Engineer: The target is a PepSY domain-containing protein from Pseudomonadota: MNKQLFRIALPLLLALSAGAASAHGDVKCTTKPKSEWKPHEELAQKLTKEGWQIRRMEATNSCYEVYAKDPKGKRVEAFFDPVTFARVEE

The starting antibody Fv is: VH: EVQLVESGGGLVQPGGSLRLSCAASGFTFSSYNMHWVRQAPGKGLEWVAEFRGLNGNTYYADSVKGRFTISADTSKNTAYLQMNSLRAEDTAVYYCARNRDYTGNILYDNTMQYWGQGTLVTVSS VL: DIQMTQSPSSLSASVGDRVTITCRASQSIKDFLAWYQQKPGKAPKLLIYSADTLQSGVPSRFSGSRSGTDFTLTISSLQPEDFATYYCQQDFIESVTFGQGTKVEIK

Predicted complex (target, then binder):
Amino acid sequence: MNKQLFRIALPLLLALSAGAASAHGDVKCTTKPKSEWKPHEELAQKLTKEGWQIRRMEATNSCYEVYAKDPKGKRVEAFFDPVTFARVEE
Amino acid sequence: EVQLVESGGGLVQPGGSLRLSCAASGFTFSSYNMHWVRQAPGKGLEWVAEFRGLNGNTYYADSVKGRFTISADTSKNTAYLQMNSLRAEDTAVYYCARNRDYTGNILYDNTMQYWGQGTLVTVSS
Amino acid sequence: DIQMTQSPSSLSASVGDRVTITCRASQSIKDFLAWYQQKPGKAPKLLIYSADTLQSGVPSRFSGSRSGTDFTLTISSLQPEDFATYYCQQDFIESVTFGQGTKVEIK
């Protein structure tokens, strides 16, 4: 009947590190495999021509995720379909 | 193999000018970002300037704005740092650096993977 | 400007010690943080990017972590080749800033 025996939950802390990466994969953009995705350089060129200032781009399971300032200077985290380059809302 | 070789350092008087070059090879210059990072003797690293290969945009540390200009010649795969109105506090080893290879899930960022060996600039009367 | 405050400025340690270096950002930078190692007379070497991702070819004794704006580099068992100066670097949005460095010396 001692509650001190319940302190064996330490392994759960390791799973929290992986959870941060999983948050990026929750947005769904395409069902196509990565071999069919258009090159990320083409998306970067398109957004730069439109006035975006890209700082980082990541591939998720189904999206290109972009950290940038948009053309109005607003800091954004935006998701794009890697086949159509359409912006996908969260 | 990515290689970066700086040149153009030397001794210059305060108020003088100097142009550094960073000859690059092993990658498509227009796909990456180039940086200048300096290190004063016995001191830490200080970022100086960035040239973005994709669109030619440039960014500068406040300490050098209006005095330094980063540029690139993509046909020569060479970045430059034009340094004007030099001051004693600009004395440093100047490194050029390129951002990280686009591997894994981080496709574009500004972490500096490749570095030259540096060129010494001494500003002294 | 985003300031990166590194601590400690220096530390003395023995081979085999666990070493921890901390870097604090003056505002949120998400995971836009890298760690570098620099030996005297050499250019910096990238160790970790995106706060916790080990660069290819870097020994697994190096690790990075983030808690809010506090970032930690850990060397689990210090080796003779790890005596060097370590720098954090942020690249969030418009600027790039290095921490002031942490010198790891042999005890």

Analyst: All structures and outcomes here come from computational prediction, not measurement.

Engineer: Numbering each chain sequentially, with VH or VL marking the antibody's residues, what does VH Tyr59Phe + Tyr108Arg + Asp109Glu do?

Analyst: It is predicted to be deleterious. Originally, VH Tyr108 lies against target Ile54, Arg55 and Met57 and pairs backbones with Met57, while VH Tyr59 and Asp109 only graze the target. The mutant has no reliable pose, so its contacts can't be read. An arginine near target Arg55 and Arg56 may be repelled, but that substitution isn't tested alone.

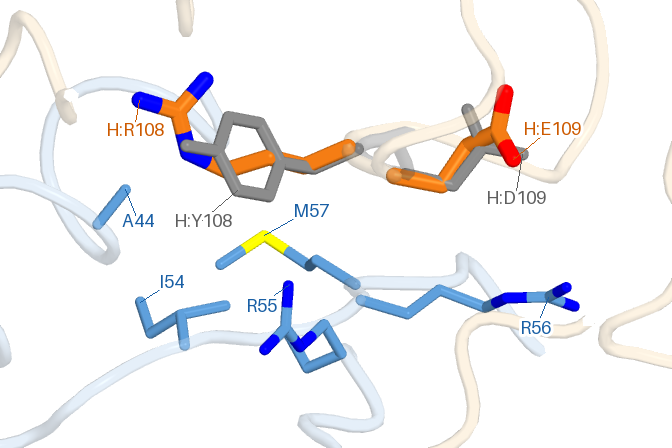
VH Tyr108Arg + Asp109Glu near target Ile54, Arg55, Arg56 and Met57, with old side chains gray, new ones orange and target residues blue. Dashes in these pictures mark polar contacts in a single prediction; the text counts only contacts that most of the models share.

Engineer: What about VH Asn55Glu?

Analyst: The modelled interaction gets stronger, and this becomes the parent. Both side chains rest on Thr48 in the target's helix. Elsewhere, VH Asp109 now meets Arg56, and VL Ile93 reaches Tyr67 and Ala68. A negative charge may suit the nearby Lys49, though no salt bridge appears.

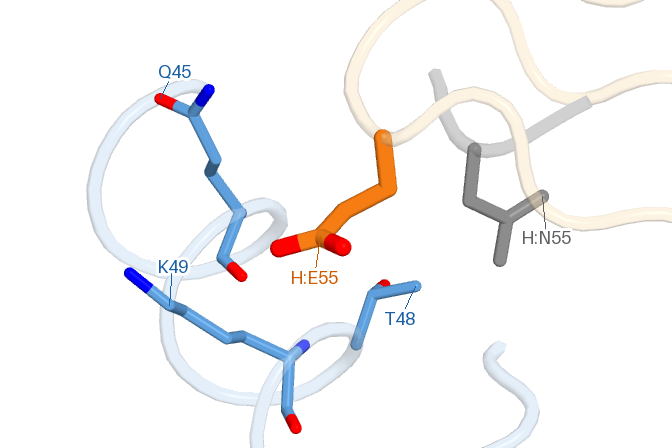
VH Asn55Glu beside target Gln45, Thr48 and Lys49.

Engineer: And VH Leu107Ile + Asp109Gly + VL Phe32His?

Analyst: That mutant underperforms badly in silico. VH Ile107, in CDR-H3, keeps leucine's packing against target His40, Met57, Glu58, Ala59 and Tyr64, but loses a backbone hydrogen bond to His40. VH Gly109 gives up the Arg56 contact, and VL His32 offers Arg56 and Tyr67 a smaller, more polar ring. Any of these could contribute.

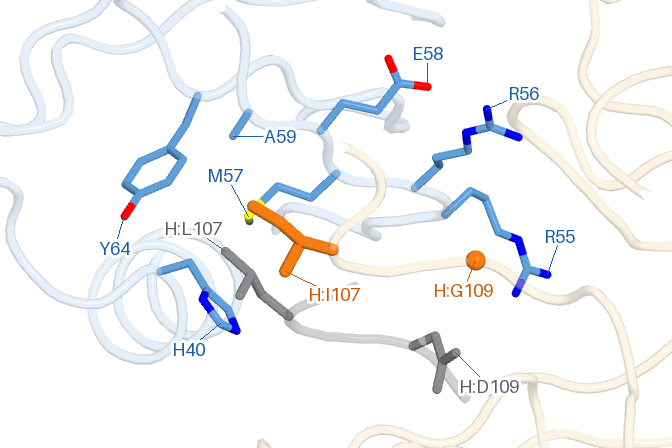
VH Leu107Ile + Asp109Gly with target His40, Arg55 through Ala59, and Tyr64.

Engineer: How does VL Phe92Tyr fare?

Analyst: It is predicted to be neutral. The phenylalanine in CDR-L3 only brushes the target, whereas tyrosine leans on Arg75 and hydrogen-bonds to Glu77. The new bond may merely replace bonds to water. The parent stays.

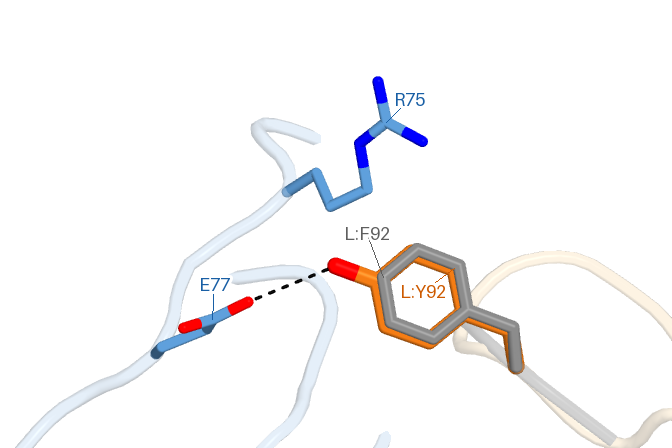
VL Phe92Tyr near target Arg75 and Glu77, with the old binder overlaid on the new pose.

Engineer: What happens with VH Arg52Leu + Glu55Gln + Tyr108Phe?

Analyst: The modelled interaction is about unchanged, so none is kept. VH Leu52 loses arginine's hydrogen bond to the target's Ile54 backbone, but VH Gln55 supplies one instead. VH Phe108 keeps the Met57 backbone pairing and spreads onto His40, Arg55 and Arg56. Gains and losses may cancel.

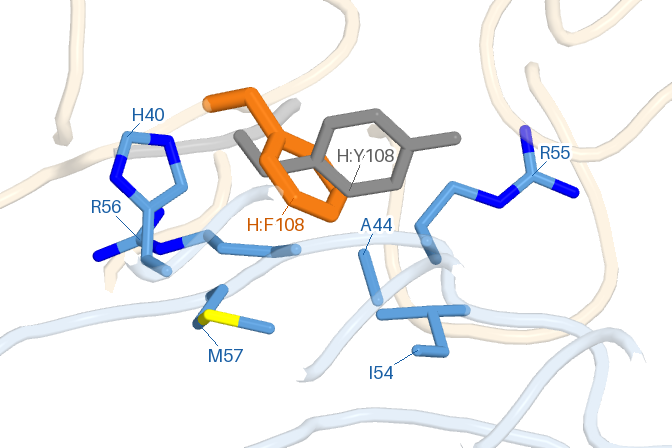
VH Tyr108Phe among target His40, Ala44, Ile54, Arg55, Arg56 and Met57.

Engineer: And VH Tyr59Ile + Asn105Ser?

Analyst: The pair makes no real difference in silico. VH Ile59 drops tyrosine's contact with target Gln53 and only skims Arg55. VH Ser105 pairs with the Ala59 backbone just as asparagine does, and a main-chain bond plausibly tolerates either side chain.

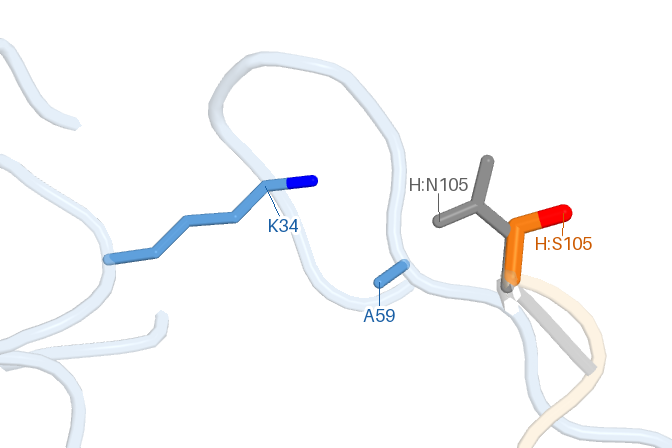
VH Asn105Ser beside target Lys34 and Ala59.

Engineer: What does VH Arg52Phe + VL Ile93Gly do?

Analyst: It is predicted to be beneficial, and both substitutions enter the parent. VH Phe52, in CDR-H2, trades arginine's bond to the Ile54 backbone for packing on target Thr48, and removes a positive charge near Arg55. VL Gly93 sheds isoleucine's side-chain contacts but keeps its backbone bond to Arg55. VH Glu55 gains a hydrogen bond to Gln45, and VL Glu94 gains a backbone bond to Gln53 while losing its Arg75 salt bridge. Glycine may let CDR-L3 settle closer, though the credit can't be divided.

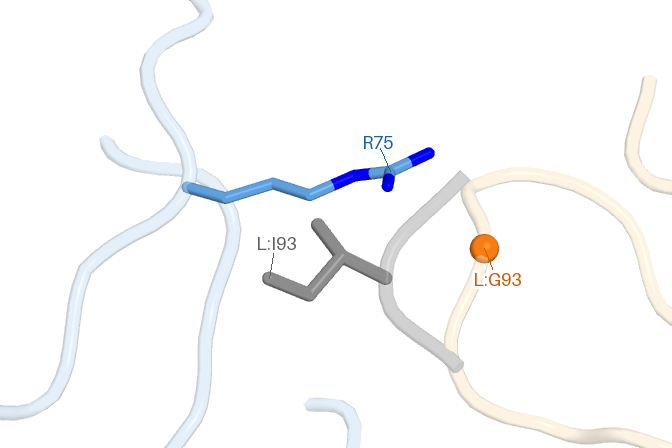
VL Ile93Gly near target Arg75, with the old binder overlaid on the new pose.

Engineer: How about VH Tyr108Phe + Asn110Ser + VL Asp91Tyr?

Analyst: These are expected to hurt. VH Phe108 keeps the Met57 backbone pairing, with its packing moving from Met57 toward Arg55 and Arg56. VH Ser110 adds hydrogen bonds to Arg55, and VL Tyr91, like the aspartate, makes only glancing contact. The contacts don't explain the decline, though losing an acid near the target's arginines may matter.

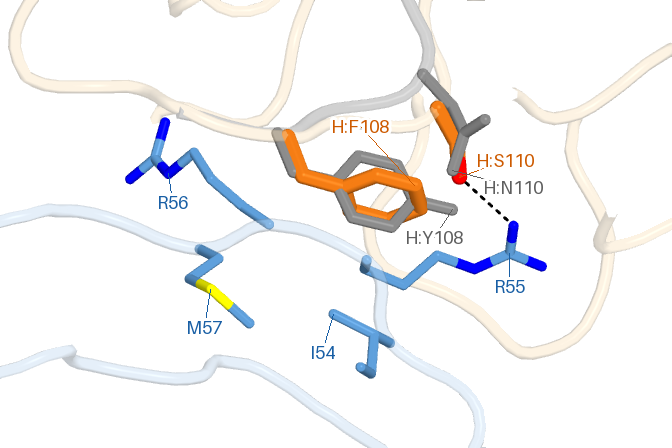
VH Tyr108Phe + Asn110Ser along target Ile54, Arg55, Arg56 and Met57.

Engineer: And VH Glu50Phe + Leu107Pro?

Analyst: The modelled interaction gets weaker, and the pose moves. VH Phe50 touches target Arg55 but cannot replace glutamate's salt bridge. VH Pro107 has no backbone NH to donate, and it loses the Met57 pairing along with the Ala59 and Tyr64 contacts. Either loss could be responsible.

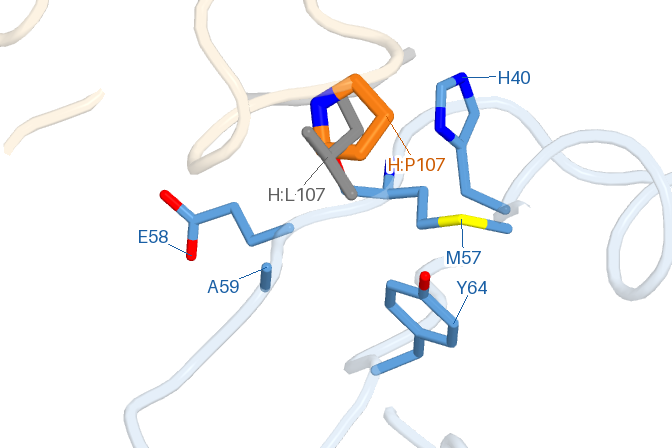
VH Leu107Pro with target His40, Met57, Glu58, Ala59 and Tyr64.

Engineer: What comes of VH Leu54Ile + Tyr102Thr + Ile106Glu?

Analyst: This mutant outperforms the parent in silico and replaces it. Locally, contact shrinks: VH Ile54 keeps target Ala44 and Gln45 but leaves Glu41, VH Thr102 lets go of His40, and VH Glu106 loses isoleucine's packing on Arg56 and Glu58. However, VH Tyr108 now reaches Arg56, and VH Asn110 pairs backbones with Arg55. CDR-H3 may sit better along the target's strand, though no one substitution can be credited.

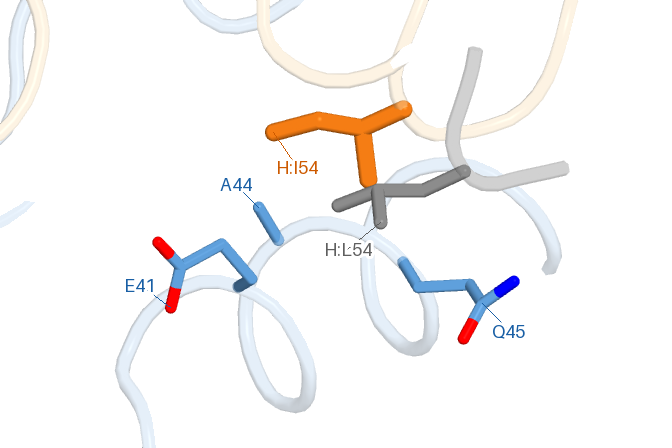
VH Leu54Ile against target Glu41, Ala44 and Gln45.

Engineer: What about VH Phe52Ala alone?

Analyst: The modelled interaction gets much weaker. Alanine doesn't reach target Thr48, and its neighbors loosen too: VH Ile54 leaves Gln45, and VH Glu55 loses both Gln45 and Lys49. The ring seems to brace CDR-H2 against the helix.

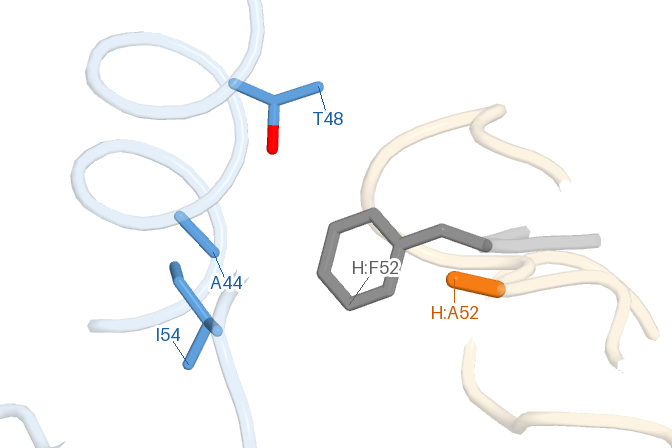
VH Phe52Ala near target Ala44, Thr48 and Ile54.

Engineer: And VH Tyr59Arg + VL Ser50Arg?

Analyst: They are predicted to be neutral, despite a shifted pose, and aren't kept. VH Arg59 leaves target Gln53 for the like-charged Arg55. VL Arg50, where serine has no stable contact, forms a salt bridge with Glu58 but crowds Arg56. Meanwhile, Arg55 switches its salt bridge from VH Glu50 to VL Asp91, so the electrostatic changes may balance.

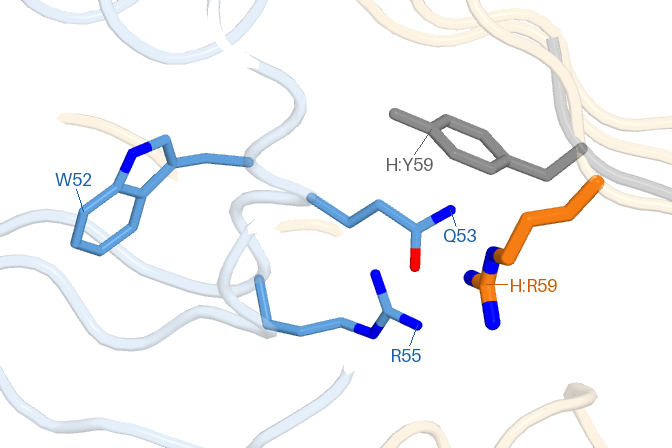
VH Tyr59Arg beside target Trp52, Gln53 and Arg55.

Engineer: What does VL Asp91Glu do?

Analyst: It is expected to hurt severely. In the current parent, VL Asp91 nestles against target Arg55, makes a backbone hydrogen bond to it and forms a salt bridge with Arg56. Glutamate retains only a faint touch on Arg55, and a regained salt bridge between VL Lys30 and Glu77 doesn't compensate. With the charge unchanged, the extra methylene probably spoils the fit.

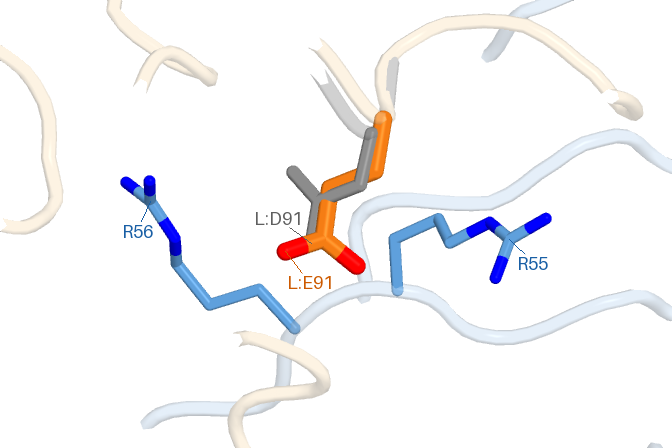
VL Asp91Glu beside target Arg55 and Arg56.

Engineer: How does VH Tyr59Phe + VL Lys30Arg + Phe32Leu fare?

Analyst: It is predicted to be strongly deleterious. VL Arg30 gains a salt bridge to target Glu58 and a hydrogen bond to Tyr67, where lysine has no lasting contact. But VL Leu32 keeps only Arg56, losing Arg55 and Tyr67, and VH Phe59 moves from Gln53 to Arg55. The pose changes and CDR-H2 loses helix contacts, which may outweigh the new bonds.

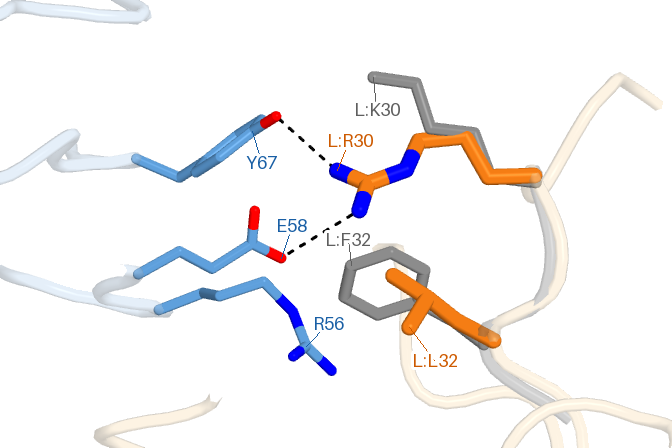
VL Phe32Leu + Lys30Arg with target Arg56, Glu58 and Tyr67, the old binder overlaid on the new pose.

Engineer: And VH Glu50Ser + Asn57Thr + VL Phe32Trp?

Analyst: In silico, it underperforms by a wide margin. VH Ser50 loses the salt bridge to target Arg55, VH Thr57 eases off Thr48, and the bulkier VL Trp32 keeps Arg56 and Tyr67 but not Arg55. The antibody repositions, and VH Phe52 leaves Thr48. Reduced hold on both Arg55 and the helix is a plausible cause.

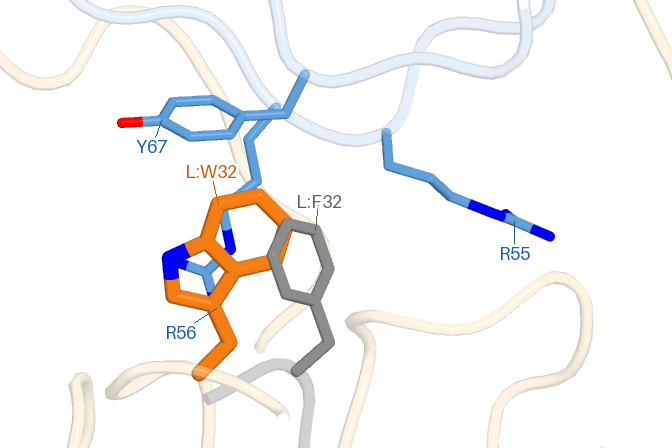
VL Phe32Trp with target Arg55, Arg56 and Tyr67.

Engineer: Which design is best overall?

Analyst: The parent carrying VH Arg52Phe + Leu54Ile + Asn55Glu + Tyr102Thr + Ile106Glu + VL Ile93Gly. It far outperforms the start in silico, with a confidently predicted interface: VH: EVQLVESGGGLVQPGGSLRLSCAASGFTFSSYNMHWVRQAPGKGLEWVAEFFGIEGNTYYADSVKGRFTISADTSKNTAYLQMNSLRAEDTAVYYCARNRDTTGNELYDNTMQYWGQGTLVTVSS VL: DIQMTQSPSSLSASVGDRVTITCRASQSIKDFLAWYQQKPGKAPKLLIYSADTLQSGVPSRFSGSRSGTDFTLTISSLQPEDFATYYCQQDFGESVTFGQGTKVEIK

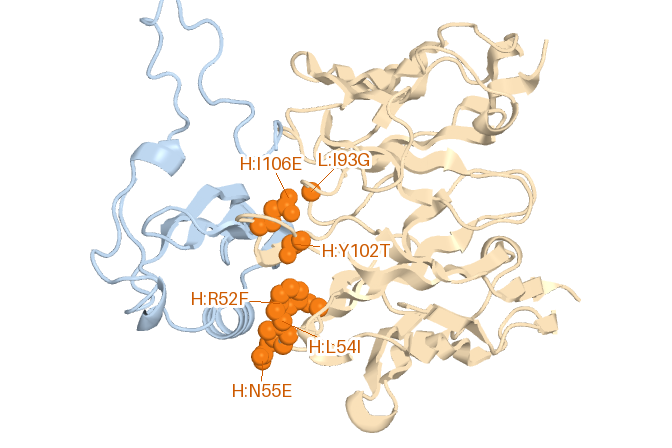
The whole final complex, with the target pale blue, the binder pale orange and side chains that differ from the start as orange spheres.

Engineer: What does this target want from a binder?

Analyst: The predictions favor backbone pairing with its strand, through VH Asn105 to Ala59, VH Leu107 and Tyr108 to Met57, and VH Asn110 to Arg55. Leucine at VH 107 and an aromatic at VH 108 supply the packing there.

They also favor acids facing the target's basic residues: VH Glu50 at Arg55, VH Asp109 and VL Asp91 at Arg56, and VL Glu94 at Lys69. VL Phe32 covers Arg55, Arg56 and Tyr67, while VL Gly93 bonds through its backbone. On the helix, the preference is for VH Phe52 against Thr48, an aliphatic VH 54 against Ala44, and VH Glu55 at Gln45.

The clearest things to avoid are cutting VH Phe52 down to alanine and lengthening VL Asp91. Replacing VH Glu50, VH Leu107 or VL Phe32 also looks unfavorable, though only in combinations. Extra hydrogen bonds or salt bridges at the edge don't by themselves predict stronger binding.